Designing a minibinder for a Clostridium colicin immunity protein

The binder covers a surface of helices and adjoining loops, where nonpolar and aromatic side chains lie among several acidic ones. The target is a colicin immunity protein from Clostridium, or possibly one domain of it, and the binder has 94 residues. Every structure and binding outcome here comes from computation, and none has been measured.

Target sequence: MNNKLSREELIDLVNIIMNSGVDSKTGKEYTDSEVIRMVQIFESNITSPDGSDLIFYPDLCGLKIDASAEEIVDAGLNYKAGENN

Starting binder sequence: SSSAREFLIETLRSVDKLSDEERKKLAEQLYKIIEKYGDKFSPSIQRRIFQIIVALAPEDLLIEIKKAAEKDGVENERYLRNGFIAMRAIKKNQ

Backbone model:
Amino acid sequence: MNNKLSREELIDLVNIIMNSGVDSKTGKEYTDSEVIRMVQIFESNITSPDGSDLIFYPDLCGLKIDASAEEIVDAGLNYKAGENN
Amino acid sequence: SSSAREFLIETLRSVDKLSDEERKKLAEQLYKIIEKYGDKFSPSIQRRIFQIIVALAPEDLLIEIKKAAEKDGVENERYLRNGFIAMRAIKKNQ
Repeated sequence: MNNKLSREELIDLVNIIMNSGVDSKTGKEYTDSEVIRMVQIFESNITSPDGSDLIFYPDLCGLKIDASAEEIVDAGLNYKAGENN
Repeated sequence: SSSAREFLIETLRSVDKLSDEERKKLAEQLYKIIEKYGDKFSPSIQRRIFQIIVALAPEDLLIEIKKAAEKDGVENERYLRNGFIAMRAIKKNQ
């Protein structure tokens, strides 16, 4: 398996991305380039072909529009090829 | 079936087909909806609306919307930033 981050680390990453690059736990603000890299890291750690759409357009991916970071990460990690048929 | 959600999804998918004038009109309408009803929307819906505004609006309108968001408060600034981040994430994958 090619997952480089734990589930918990991915959830933290998604929360930062959803909060416009602000880590609510520390107050740290990330630059735009850093947040773009976080999105790329998320995409490289999940198997879902939806990629960052899980974060920005979850309702196009079968989630609720208000999906939590946990739901987003779990959808990304638990993708099963062929179930779309 | 939320008709607002379906409208936002269709707008996002069709943005490349719209003329500059159509894009400007829709982006202005969406920001007016935020100004009038924004506190009635969940954070997820507000993020989606700003994502669509950023995808639709020509650059000169985005400058005006940025100024309006700065006046309207930090929440609108952060939602607008989320829209720019979403747009830049798509472009970086090219």

Each variant is made from the baseline, the best design up to that point, and compared with it. Mutations are always in the binder.

1. What happens with Phe50 to Met in helix 3, plus Ile85 to Leu and Asn93 to Lys in helix 5? Result: The predicted effect is strongly positive, and all three mutations enter the baseline. Ile85 touched only target Val35, whereas Leu85 also reaches Ser20, Asp32, Ile36 and Phe56. Lys93 replaces a hydrogen bond to target Glu43 with a salt bridge and adds a hydrogen bond to Ser52. Position 50 stays out of regular contact. Fuller packing and charge pairing are plausible causes, though their shares cannot be separated.

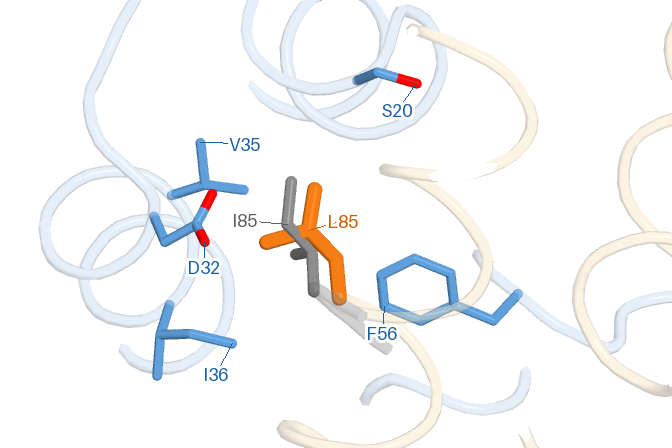
Ile85 to Leu beside target Ser20, Asp32, Val35, Ile36 and Phe56, with the old side chain gray, the new one orange and target residues blue. In every panel, a dashed line is a polar contact in that particular model; only those that persist from model to model count as bonds in the text.

2. How does the design respond to Leu85 to Ile and Ile90 to Val, both in helix 5? Result: A large negative effect is predicted, so the baseline stands. Ile85 keeps target Val35 and Phe56 but loses Ser20, Asp32 and Ile36, while Val90 still meets Tyr57. Together with variant 1, this suggests that leucine, which branches farther from the backbone, fits this patch better.

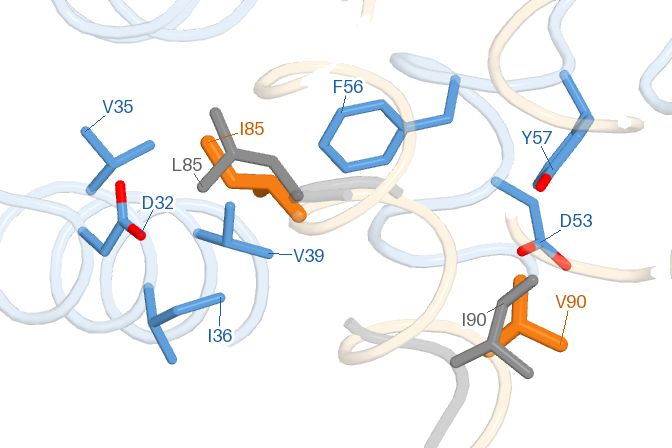
Leu85 to Ile and Ile90 to Val, with target Val35, Ile36, Phe56 and Tyr57.

3. What follows from Arg5 to Lys and Leu8 to Phe in helix 1, with Tyr37 to Asn in helix 2? Result: The predicted effect is strongly negative, and none is kept. The variant cannot be placed reliably on the target, so its contacts are unknown. In the baseline, Leu8 rests against target Tyr57 and Leu60, Arg5 grazes Asp53, and Tyr37 has no lasting partner. A ring at position 8 might crowd its neighbours, but any of the mutations could be responsible.

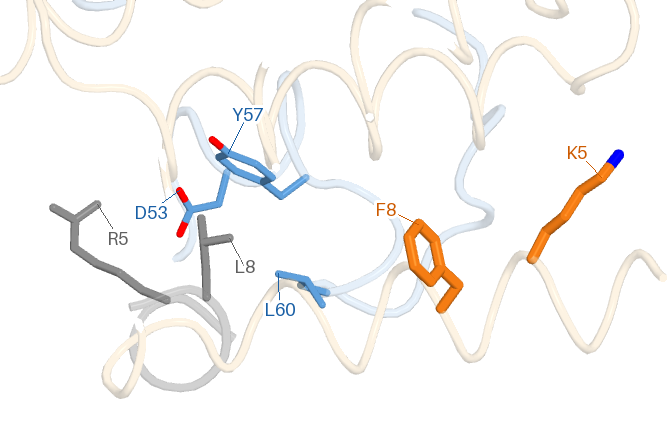
Arg5 to Lys and Leu8 to Phe, laid onto the earlier pose near target Asp53, Tyr57 and Leu60.

4. What does Ser44 to Gly, in helix 3, do on its own? Result: Its predicted effect is positive, and Gly44 joins the baseline. Ser44 lay against target Ile65 and Asp66 and hydrogen-bonded to the Ile65 backbone. Gly44 instead bonds to Asp66 through its own backbone, and binder Ser42 gains a hydrogen bond to the same residue. Removing the side chain probably lets the acidic group settle closer to this end of the helix.

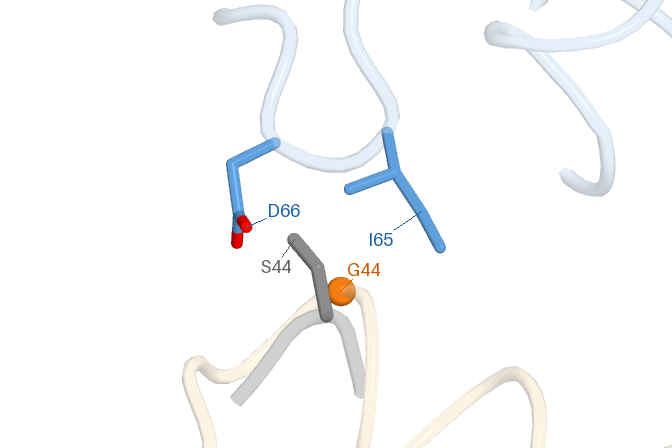
Ser44 to Gly beside target Ile65 and Asp66.

5. How do Val74 to Pro, Ala89 to Val and Ile90 to Tyr, all in helix 5, fare together? Result: The combination has a positive predicted effect and becomes the baseline. Val89 adds target Val39 to the Phe56 contact that alanine made, plausibly filling more of this nonpolar patch. Tyr90 gives up the contact with target Tyr57, and position 74 remains without a partner. The backbone of binder Asn82 also gains a hydrogen bond to target Ser20. No single mutation can be credited.

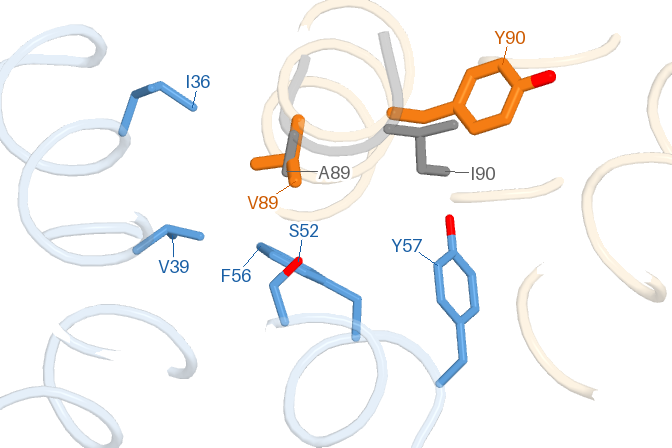
Ala89 to Val and Ile90 to Tyr, with target Val39, Phe56 and Tyr57.

6. What comes of Ser42 to His, in the loop before helix 3, and Arg81 to His in helix 5? Result: The predicted effect is negative and large, and both are discarded. Arg81 formed a salt bridge with target Asp32 and hydrogen bonds to the backbone of Ser20 and Tyr30. The shorter, usually neutral histidine manages only a hydrogen bond to Asp32 and contact with Ser20. His42 loses the bond to target Asp66, as does binder Gly44. Both polar networks thin out, and either loss could matter.

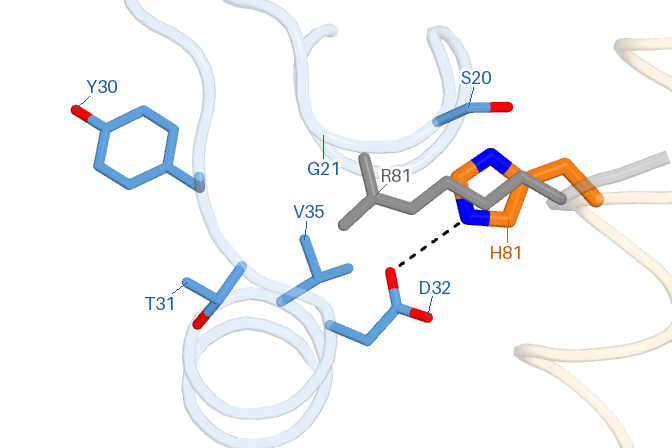
Arg81 to His among target Ser20, Tyr30 and Asp32.

7. What is the effect of Leu8 to Ile in helix 1, Gly44 to Pro in helix 3 and Arg78 to Ala in helix 5? Result: It is predicted to be strongly negative, leaving the baseline unchanged. Ile8 still meets target Tyr57 and adds Leu60, and Ala78 retains the backbone hydrogen bond to target Ser20. Pro44 touches target Ile65 and Asp66, but proline has no backbone NH to donate, and the bonds from positions 42 and 44 to Asp66 both disappear. That makes proline the likeliest cause.

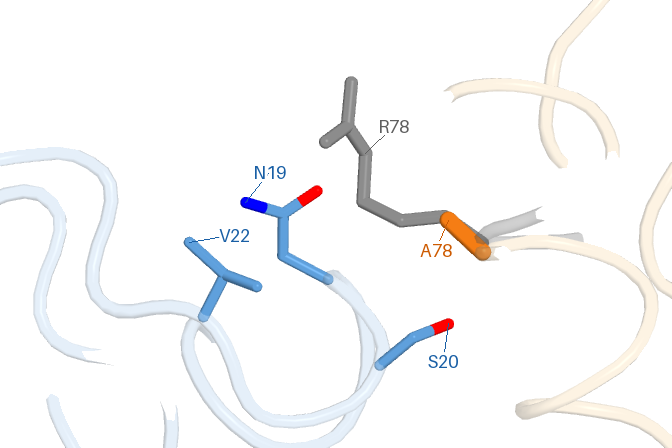
Arg78 to Ala near target Asn19, Ser20 and Val22.

8. What if Leu8 to Phe in helix 1 is combined with Leu85 to Lys and Arg88 to Asn in helix 5? Result: The predicted effect is sharply negative, and the set is dropped. No dependable binding arrangement emerges. In the baseline, Leu85 nestles against target Ser20, Asp32 and Val35, Arg88 bonds to Ser33 and touches Ile36, and Leu8 meets Tyr57. Burying a charge at position 85 could be costly, although Phe8 also appeared in variant 3.

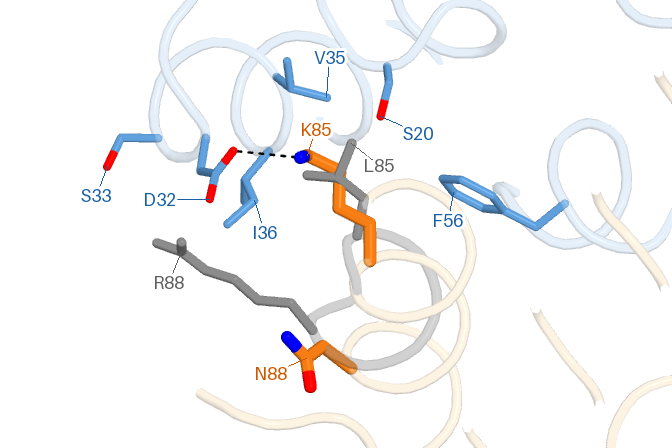
Leu85 to Lys and Arg88 to Asn, with target Asp32, Ser33, Val35 and Ile36.

9. How does helix 5 take Arg81 to Tyr and Ala86 to Trp? Result: This pair has a large negative predicted effect and is not retained. The modelled complex is too uncertain to read. Tyrosine cannot reproduce the salt bridge from Arg81 to target Asp32, and tryptophan may be too bulky where Ala86 sits against target Phe56.

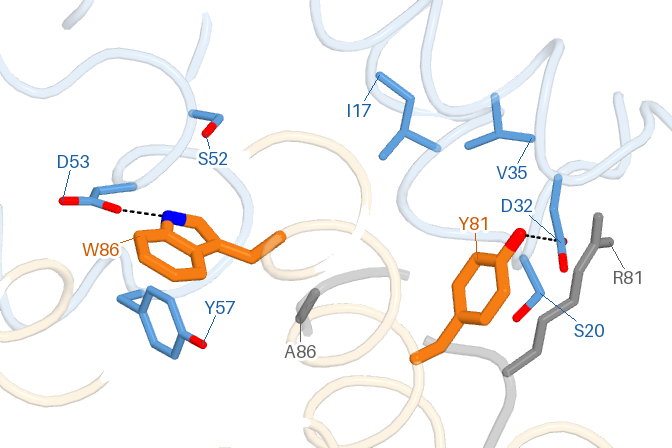
Arg81 to Tyr and Ala86 to Trp, with target Ser20, Asp32, Asp53 and Tyr57.

10. What happens with Ala4 to Val and Leu8 to Gln in helix 1, plus Lys92 to Arg in helix 5? Result: The predicted effect is about neutral, and the baseline stays. Val4 keeps target Leu60 and adds Asp53, Gln8 only brushes Asp53 and Tyr57, and Arg92 touches Ile36 as lysine did. Leucine's packing at position 8 thus seems dispensable, unless the other changes offset its loss.

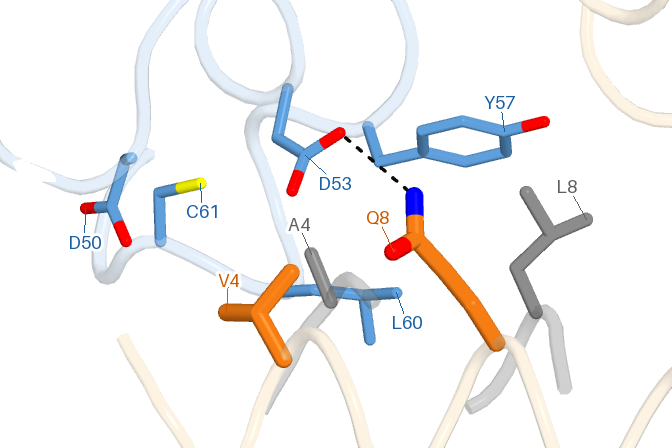
Ala4 to Val and Leu8 to Gln near target Asp53, Tyr57 and Leu60.

11. What do Gln51 to Asn in helix 3 and Arg88 to Glu in helix 5 do? Result: Little or no effect is predicted, and neither is adopted. Asn51 preserves both the hydrogen bond to the backbone of target Phe56 and the contact with Tyr57. Glu88 loses the bond to target Ser33 but still leans on Ile36, suggesting that positive charge is optional here. In helix 1, Ala4, Phe7 and Leu8 lose their contacts while Ile9 reaches target Leu60.

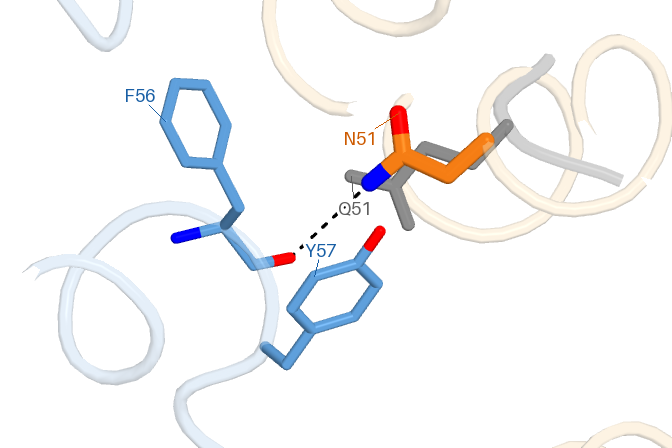
Gln51 to Asn beside target Phe56 and Tyr57.

12. How does a variant with Phe7 to Met in helix 1, Gly44 to Glu in helix 3 and Lys93 to Leu in helix 5 compare? Result: Its predicted effect is heavily negative, so it is set aside. Its position on the target is unresolved. Glu44 would probably bring negative charge close to target Asp66, and Leu93 cannot form the salt bridges that lysine makes here with target Glu43 and Asp53. The role of Met7, replacing a ring that touched target Leu60, is unclear.

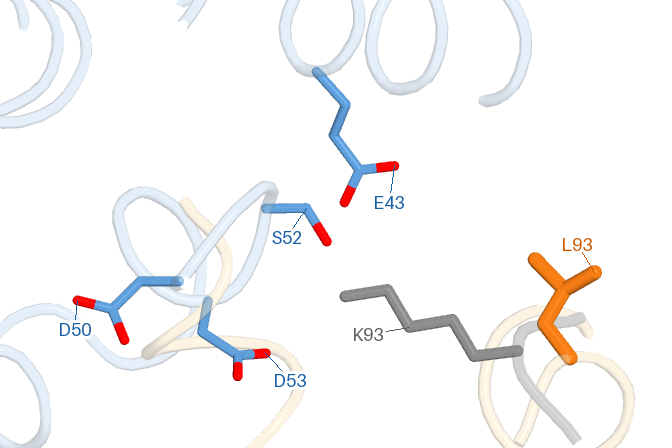
Lys93 to Leu, laid onto the earlier pose near target Glu43, Ser52 and Asp53.

13. What follows from Ala4 to Phe and Phe7 to Val in helix 1, with Ser42 to Arg in the loop? Result: The predicted effect is negative, and the baseline holds. Positions 4 and 7 both lose target Leu60, while Arg42 trades serine's hydrogen bond to target Asp66 for a salt bridge. A new charge pair evidently does not ensure a gain. Since variant 11 lost the same Leu60 contacts harmlessly, the contacts leave this decline unexplained.

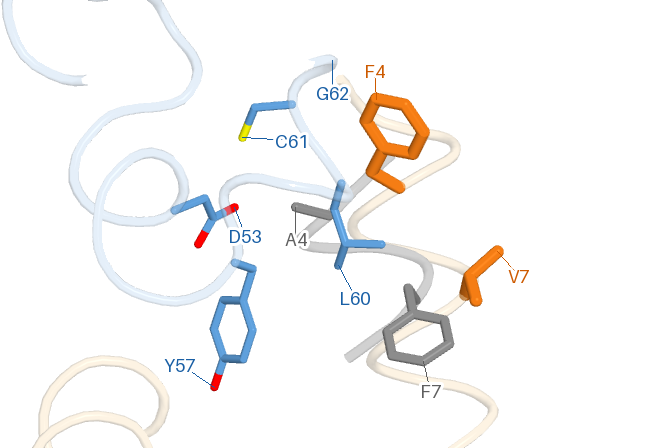
Ala4 to Phe and Phe7 to Val near target Tyr57 and Leu60.

14. What comes of Ala4 to Leu in helix 1 and Arg78 to Tyr in helix 5? Result: A strongly negative effect is predicted, and both are left behind. The binder finds no convincing placement. Ala4 touched target Leu60, and Arg78 bonded to Ser20 through its backbone, which tyrosine could in principle also do. Added bulk may interfere at either site, but the cause is uncertain.

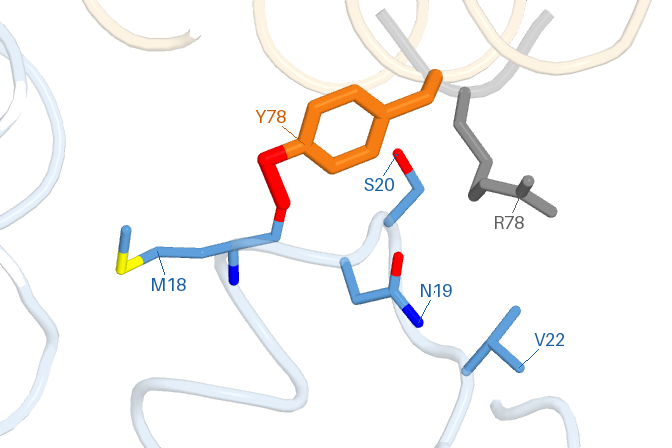
Arg78 to Tyr near target Met18, Asn19 and Ser20.

15. What does Ser2 to Asp, at the binder's N-terminus, do alone? Result: The predicted effect is essentially neutral, and Ser2 remains. Neither residue holds a persistent contact with the target, which probably explains why the added charge matters so little.

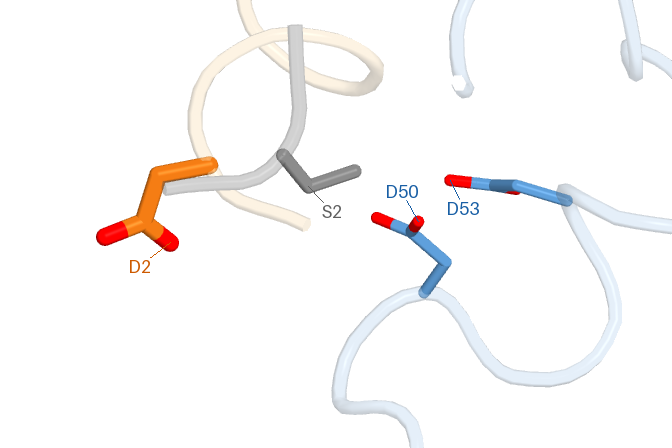
Ser2 to Asp, with target Asp50 and Asp53.

16. How do Ala4 to Ser in helix 1 and Asn82 to Phe in helix 5 fare? Result: Here the predicted effect is positive, and both pass into the baseline. Phe82 keeps the backbone hydrogen bond to target Ser20 and the contact with Phe56, and extends to Met18. Ser4 only skims target Leu60, which binder Phe7 no longer touches. An aromatic ring against two nonpolar side chains is the likelier source of the gain, though it is not tested alone.

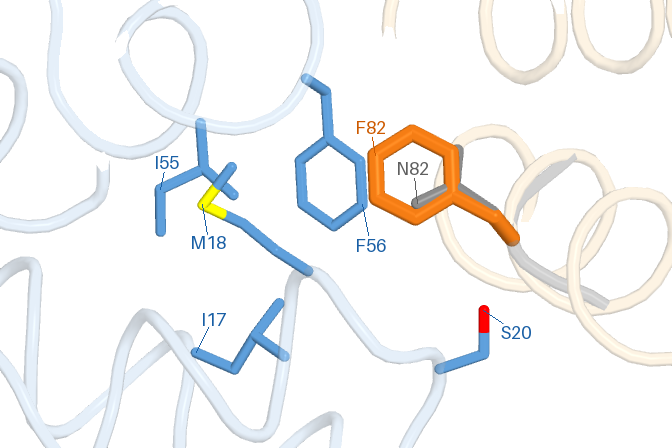
Asn82 to Phe among target Met18, Ser20 and Phe56.

17. What is the effect of Phe7 to Lys in helix 1 and Glu77 to Ala in helix 5? Result: It is predicted to be negligible, so the baseline is retained. Neither position engages the target consistently, before or after. Binder Arg81 gains a salt bridge to target Glu29, with no evident overall benefit.

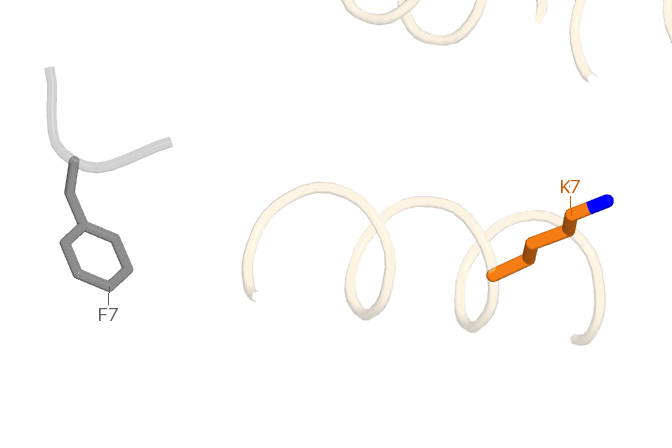
Phe7 to Lys, with the old binder laid onto the new pose and no target residue near enough to draw.

18. What happens with Ile9 to Thr in helix 1, Pro43 to Ile in helix 3 and Lys93 to Pro in helix 5? Result: The predicted effect is very negative, and none is carried forward. Pro93 loses the salt bridge to target Glu43 and the hydrogen bond to Ser52, and may disturb the helix end. Position 43 loses a faint contact with target Asp66, while position 9 has no partner either way. The binder shifts, parting Leu8 from target Tyr57 and breaking the bond from Phe82 to target Ser20. As in variant 12, losing Lys93 is a plausible contributor.

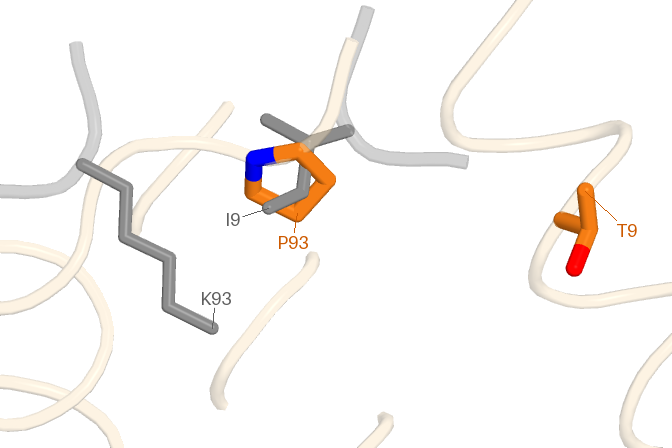
Lys93 to Pro and Ile9 to Thr, with the old binder laid onto the new pose and no target residue near enough to draw.

The best design overall is variant 16, which carries the mutations from variants 1, 4, 5 and 16. It is predicted to be far better than the start, and its interface is modelled with confidence.

Final binder sequence: SSSSREFLIETLRSVDKLSDEERKKLAEQLYKIIEKYGDKFSPGIQRRIMQIIVALAPEDLLIEIKKAAEKDGPENERYLRFGFLAMRVYKKKQ

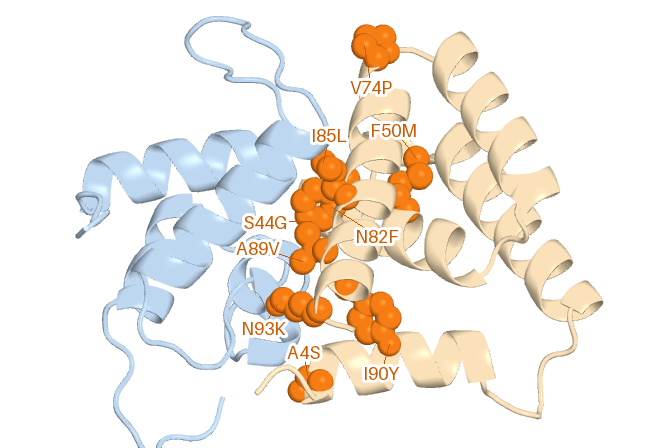
The whole final complex, with the target pale blue, the binder pale orange and side chains that differ from the start as orange spheres.

The predictions favor an interface carried mainly by binder helix 5. Its nonpolar centre has Phe82 against target Met18 and Phe56, Leu85 against Val35 and its neighbours, a small Ala86 against Phe56, and Val89 against Val39 and Phe56. Positive side chains flank this centre: Arg81 pairs with target Asp32 and nearby backbone, and Lys93 with target Glu43 and Ser52.

Around helix 3, the predictions favor Ser42 and Gly44 bonding to target Asp66, and glycine is the only gain shown by a lone mutation. Binder Arg48 pairs with target Asp59 but is never varied, and either Gln or Asn at position 51 reaches the backbone of target Phe56. Positions 2, 7, 77, 88 and 92 appear more forgiving.

The predictions disfavor replacing Arg81 or Lys93, as well as Ile or Lys at position 85, Pro or Glu at 44, His or Arg at 42, and bulky choices such as Leu or Phe at 4, Phe at 8, Tyr at 78 and Trp at 86. These cautions all come from combined mutations, so each remains an inference.